# Designing a minibinder against nuclear receptor 2C2-associated protein

The target is nuclear receptor 2C2-associated protein from Bilateria, and the sequence used may cover only one domain of it.

Target sequence: MDNHCRVSSVLQRDVKQFGKQFLFDKNEDTCWNSDQGSSQWITIEFPQNVWVSQIHIQFQGGFSSKACILEGCQKDEEFVKIADFYPEDTNAHQRFTFSEQSVHKLKITFTNSTDLFGRIIVYHLDLHGHK

The site combines strand residues near the target's C-terminus with several surface loops. The starting binder has 94 residues, arranged as a long N-terminal loop followed by three helices.

Starting binder: GKEFSLLSTDDKGKPVEEGVEPDDEPEEGELEVDEEEEQELADAAEEQVREEFADADEEELEELVEKGRATVRKGYRHARNKRNRLALYAMLLN

Here is the predicted structure of the unmutated complex.
Amino acid sequence: MDNHCRVSSVLQRDVKQFGKQFLFDKNEDTCWNSDQGSSQWITIEFPQNVWVSQIHIQFQGGFSSKACILEGCQKDEEFVKIADFYPEDTNAHQRFTFSEQSVHKLKITFTNSTDLFGRIIVYHLDLHGHK
Amino acid sequence: GKEFSLLSTDDKGKPVEEGVEPDDEPEEGELEVDEEEEQELADAAEEQVREEFADADEEELEELVEKGRATVRKGYRHARNKRNRLALYAMLLN
């Protein structure tokens, strides 16, 4: 994958078992596990600008977020809010559609964690749109 | 422009096929519930809460403990396979 992904934290910093690569490997057995903390997030930087219009995400029920903020920006610019979305706290694959936006970077922030310690588990993340 | 998905952009060394989108409904309860295992995880969650919120008053602490246990029970019962449950173990018992 040519995209550069960063995550806010990784459980015990064990990137081999719980790292960001497991968001994109299409393996339902593997996941990104964050560490504890009040603000968890994922950023993705694309090698070129893309038009993004849909998020596809799968959480672990119990360790999800009831509210999320999607932000985007152009190269070397500040993030601007694109949308709020409100996942259900389940293991379902969930899709959220929003007005198409041209971005160089995206940021998803998990703002209403279901876990007291702010831990987030994500098995799958995909983004859809146009190049 | 051309349609893309993050996963259909070729990952290094492995093509990504665009498959049939899964249903939005979760596959709940496919693994058998092991009551002893679920209890062990819930107890571990309770221990974490009691340690972190040791200064809370008794009524507040009981509410936090119940919430912590419920979160873990939900995770356990919603896990799709045994590896999902191992992730919960790593979080709680490690």

All structures and binding effects described here are computed, not measured. Each variant is built on, and compared with, the baseline, which is the best design up to that point.

## The N-terminal segment

F4->Y is predicted to bind more strongly than the starting baseline. Phenylalanine lies against target V50 and H128 through K131. Tyrosine packs more narrowly, on H130 and K131, but keeps the backbone hydrogen bond to G129 and adds a bond to the K131 backbone. Its hydroxyl probably suits this exposed end of the target. The edit is carried forward.

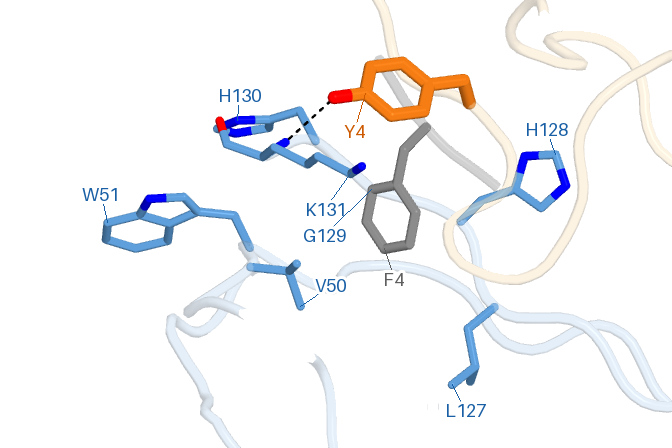
F4->Y near target G129, H130 and K131, with the old side chain gray, the new one orange and target residues blue. These views use one predicted model apiece and draw its polar contacts as dashes; a bond that most other predictions lack is treated as absent in the text.

The L6->W variant is expected to bind more weakly than the baseline. Leucine nestles among target F46, V50, V52 and L127. Tryptophan keeps the backbone bond to L127 but rests on F24 and I44 instead, and the binder shifts position. The indole ring is probably a poor fit for leucine's hydrophobic niche.

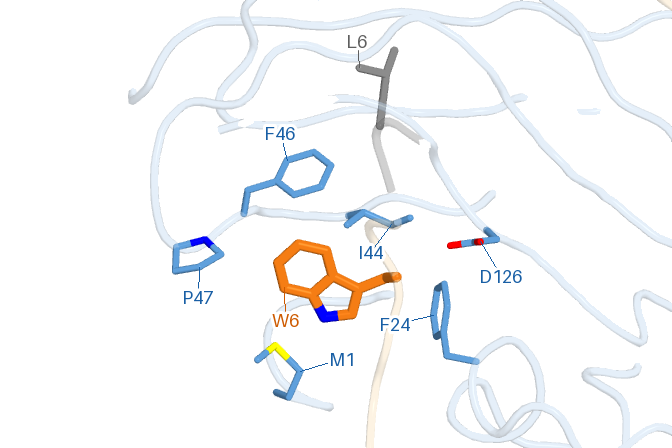
L6->W with target F24, I44 and F46, the old binder overlaid on the new pose.

## Helix 3 and the loops

The L92->D variant's affinity is estimated to be close to the baseline's. This helix 3 leucine only grazes target R119, and aspartate makes no lasting contact, so the position seems to contribute little. The baseline keeps leucine.

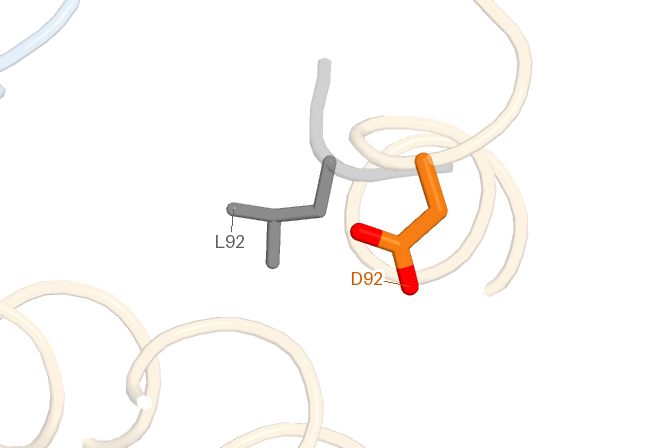
L92->D, with the old binder overlaid on the new pose and no target residue near enough to draw.

For Y4->H + A79->I, predicted binding is down. Histidine gives up tyrosine's hold on target G129, H130 and K131, while binder position 79, in a loop, merely brushes target Q60 with either side chain. The loss at position 4 is the likelier cause, although neither edit is tried alone.

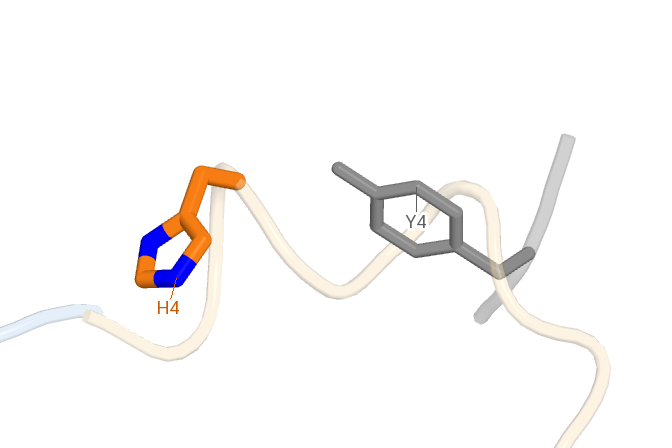
Y4->H, with the old binder overlaid on the new pose and no target residue within drawing range.

Modelled with the target, the P22->D variant appears to be a weaker binder. Proline, in the long loop, rests on target R95. Aspartate could in principle pair with that arginine, yet it makes no stable contact, and binder V20 loses its backbone bond to R95. Proline's rigidity may hold this stretch in place.

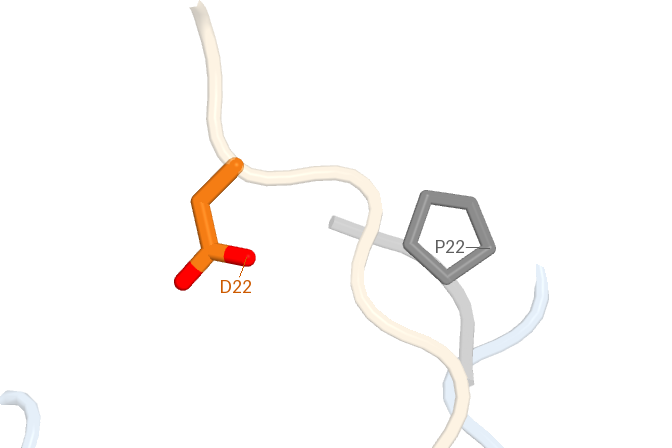
P22->D, with the old binder overlaid on the new pose and no target residue close enough to show.

## The helical face and the long loop

The G68->E + R83->N variant is predicted to bind more strongly than the baseline. In helix 2, glycine scarcely reaches target L116, whereas glutamate bonds to the L116 backbone and forms a salt bridge with R119, despite the like charge of nearby D115. In helix 3, asparagine retains arginine's packing on target D29 and adds a hydrogen bond to it. Either edit could be responsible, and both enter the baseline.

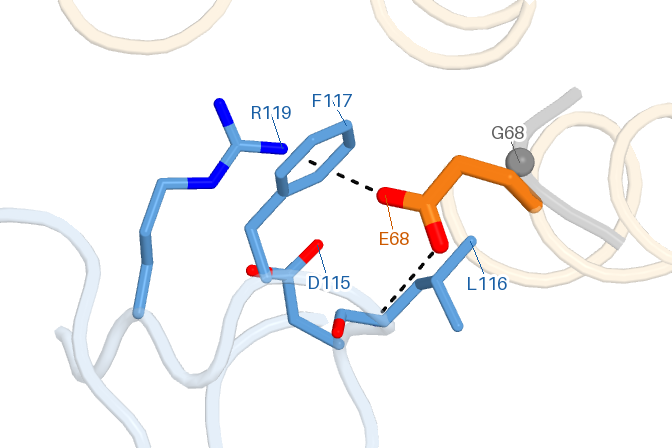
G68->E beside target D115, L116, F117 and R119.

Q48->D, set against the baseline, is computed to be weaker. The helix 1 glutamine packs on target F117 and hydrogen-bonds to R119. Aspartate keeps only the packing. Its charge complements arginine, but its side chain is probably too short to reach.

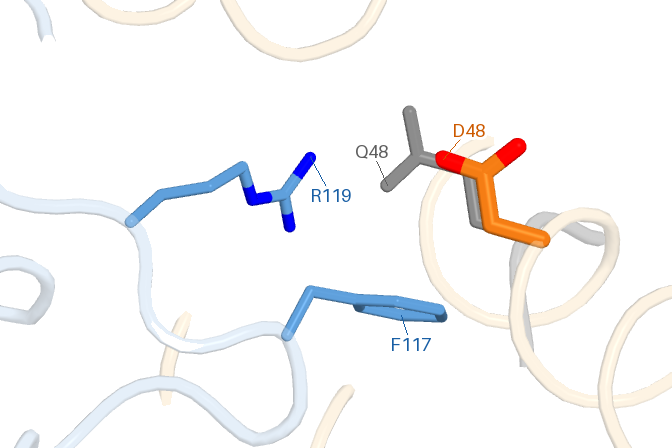
Q48->D beside target F117 and R119.

The D23->V variant would be expected to hold the target less tightly. Aspartate sits against target A92 and H93, bonding to the H93 backbone through both its own backbone and its side chain. Valine, which has no polar tip, loses these bonds and only skims H93, suggesting that they help fasten the long loop.

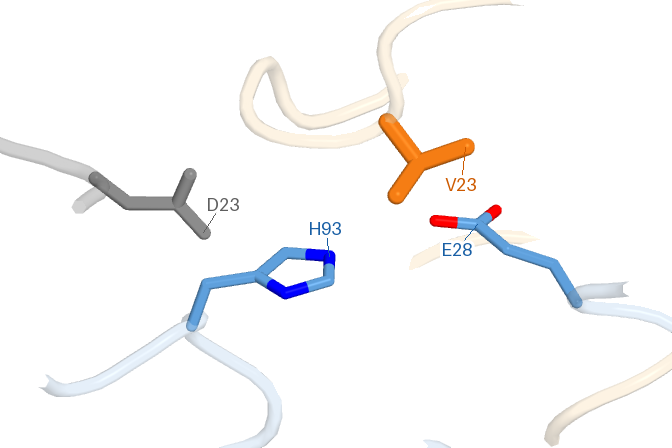
D23->V with target E28 and H93, the old binder overlaid on the new pose.

The estimated affinity of E21->D is lower than the baseline's. In the baseline, glutamate makes only glancing contact with target H93 and R95, and the shorter aspartate has no consistent contact. Binder V20 also comes off H93, so the cost may lie in the loop's shape, but the direct contacts explain little.

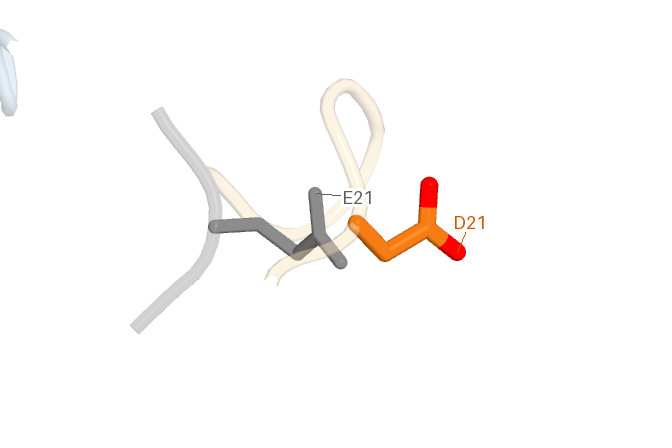
E21->D, with the old binder overlaid on the new pose and no target residue near enough to appear.

The prediction for A87->S is that binding falls sharply. This helix 3 alanine packs on target I121, while serine sits only loosely among C31, N33, I121 and Y123. A hydroxyl that is shielded from water without finding a partner is costly, which may explain so large an effect from so small an edit.

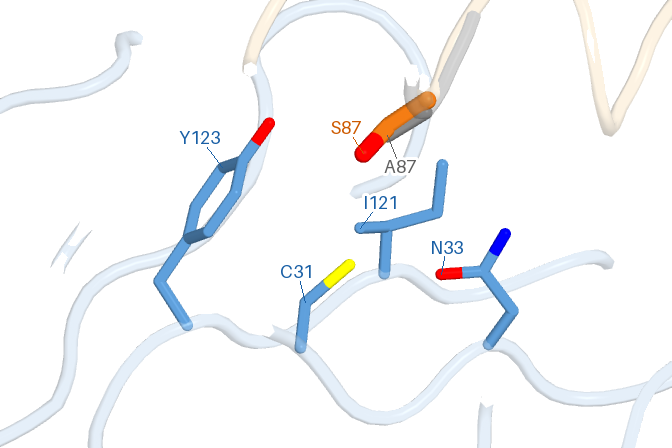
A87->S among target C31, N33, I121 and Y123.

## The N-terminal segment and the helix edges

In the modelled complex, L6->S + Q48->W looks like a weaker binder. Serine leaves the niche at target V50, V52 and L127, making just a backbone bond to D126, and the binder shifts. Tryptophan lies on target Q36 and F117 but lacks glutamine's bond to R119. Both edits remove contacts that earlier variants suggest are useful, and their effects cannot be separated here.

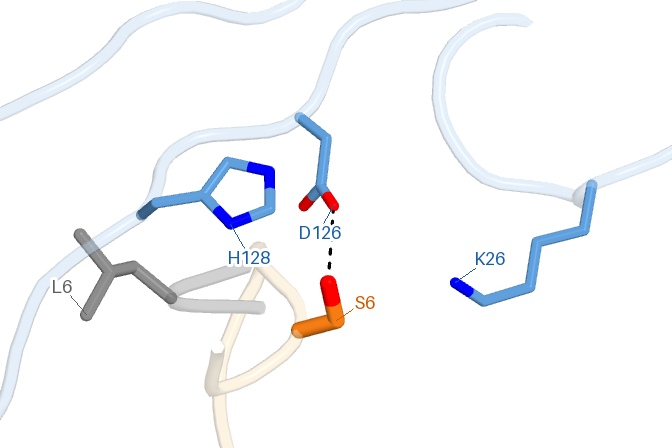
L6->S with target K26, D126 and H128, the old binder overlaid on the new pose.

N84->Q should, by prediction, show stronger binding than the baseline. Like the asparagine it replaces in helix 3, glutamine bonds to target N91 and the E28 backbone and packs on Y123, though it drops the side-chain bond to Y123. Elsewhere, binder N81 gains a bond to target D29, and binder E18 a backbone bond to target R95. The longer amide may let its surroundings settle better, since the local contacts alone do not explain the gain. The edit joins the baseline.

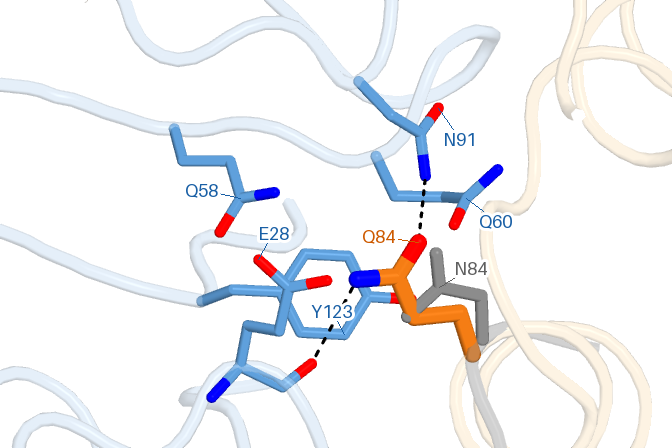
N84->Q among target E28, Q60, N91 and Y123.

S5->R versus the baseline is predicted to be weaker. Serine hydrogen-bonds to target D126 and packs on H128. Arginine keeps the packing, loses the bond and brings its positive charge close to target R95. Binder Y4 also loses its bond to the target K131 backbone. Repulsion and bulk may both unsettle this segment.

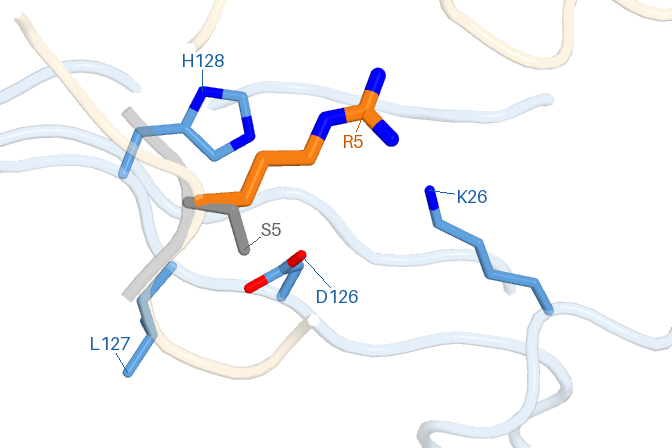
S5->R near target K26, D126, L127 and H128.

## Helix 2 and the outlying contacts

D11->G + H78->N is expected to bind much more weakly than the baseline. Binder position 11, in the long loop, has no persistent target contact before or after. In helix 2, histidine rests on target T90, whereas asparagine only brushes Q60, G61 and N91. This variant alone cannot apportion the loss between the edits.

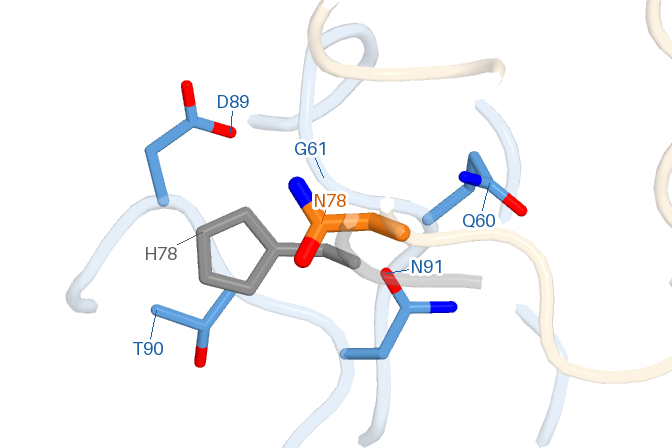
H78->N, from the paired variant, near target Q60, G61, T90 and N91.

The affinity of L7->Y + Q48->Y is estimated to be far below the baseline's. At position 7, tyrosine keeps leucine's contacts with target F24 and I44 and adds N3, but loses F46, D126 and L127. At position 48, tyrosine stays on target F117 and trades the R119 bond for one to Q36. Either edit may contribute, and every replacement tried for Q48 forfeits that R119 bond.

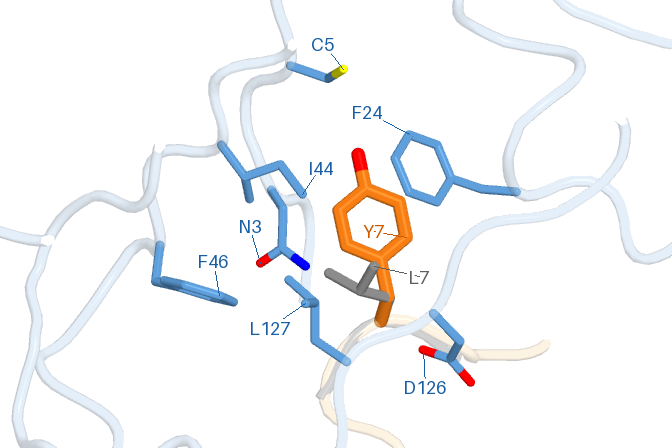
L7->Y among target N3, F24, I44, F46 and L127.

For H78->N alone, computed binding is down. Asparagine again loses the packing on target T90, which suggests that the histidine ring is useful. The drop is smaller than in the paired variant, so D11->G probably adds a cost of its own, perhaps by making the loop more flexible.

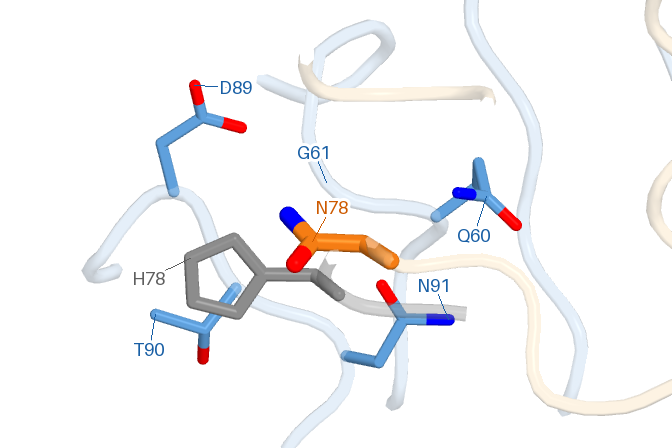
H78->N as a single edit, near target Q60, G61, T90 and N91.

Modelled in complex, the G75->S variant seems to bind no differently from the baseline. This helix 2 glycine makes a backbone bond to target Q60. Serine keeps it, adds bonds to Q60 and the G61 backbone, and packs on F63. However, binder E18 loses its bond to target R95 and binder M91 leaves target L11, possibly offsetting the gains. Glycine stays.

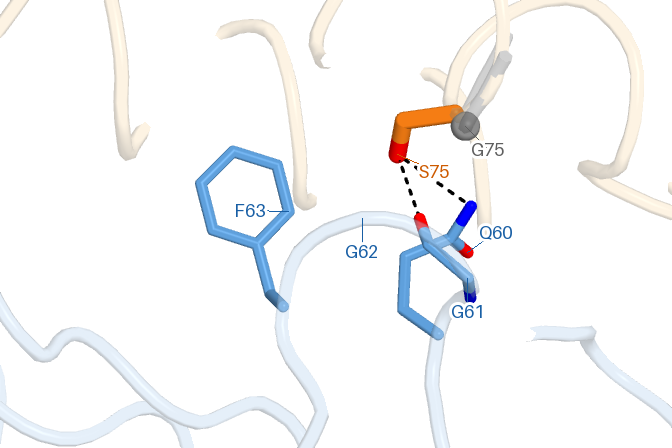
G75->S beside target Q60, G61, G62 and F63.

## The assembled interface

The best design carries F4->Y + G68->E + R83->N + N84->Q. It is predicted to bind far more strongly than the starting design, and its interface is modelled with confidence.

Final binder: GKEYSLLSTDDKGKPVEEGVEPDDEPEEGELEVDEEEEQELADAAEEQVREEFADADEEELEELVEKERATVRKGYRHARNKNQRLALYAMLLN

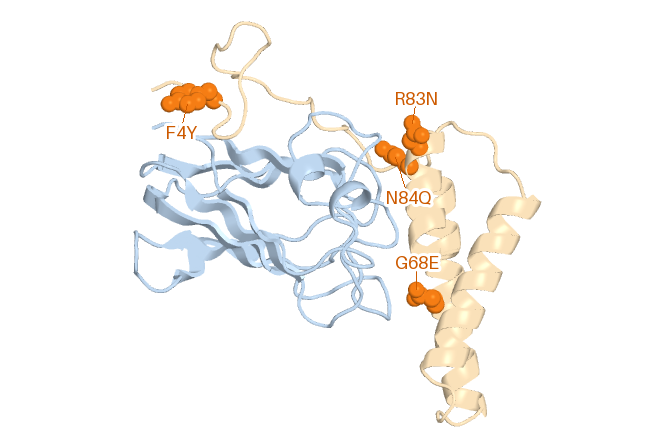
The whole final complex, with the target pale blue, the binder pale orange and side chains that differ from the start as orange spheres.

Along the target's C-terminal strand, the predictions favor tyrosine at binder position 4, a small hydrogen-bonding residue at 5, and leucines at 6 and 7 against the hydrophobic surface around target F46 and L127. In the long loop, they favor keeping binder E21, P22 and D23 near target H93 and R95.

On the helical face, they favor glutamine at binder position 48, reaching target R119, with histidine at 78, glutamine at 84 and nonpolar alanine at 87. Binder E68 and N83, facing target R119 and D29 respectively, are supported only as a pair. Position 75 tolerates serine and position 92 aspartate.

The predictions argue against large aromatics in place of the N-terminal leucines, arginine at position 5, a hydroxyl at 87, and shortened side chains that lose reach to their partners.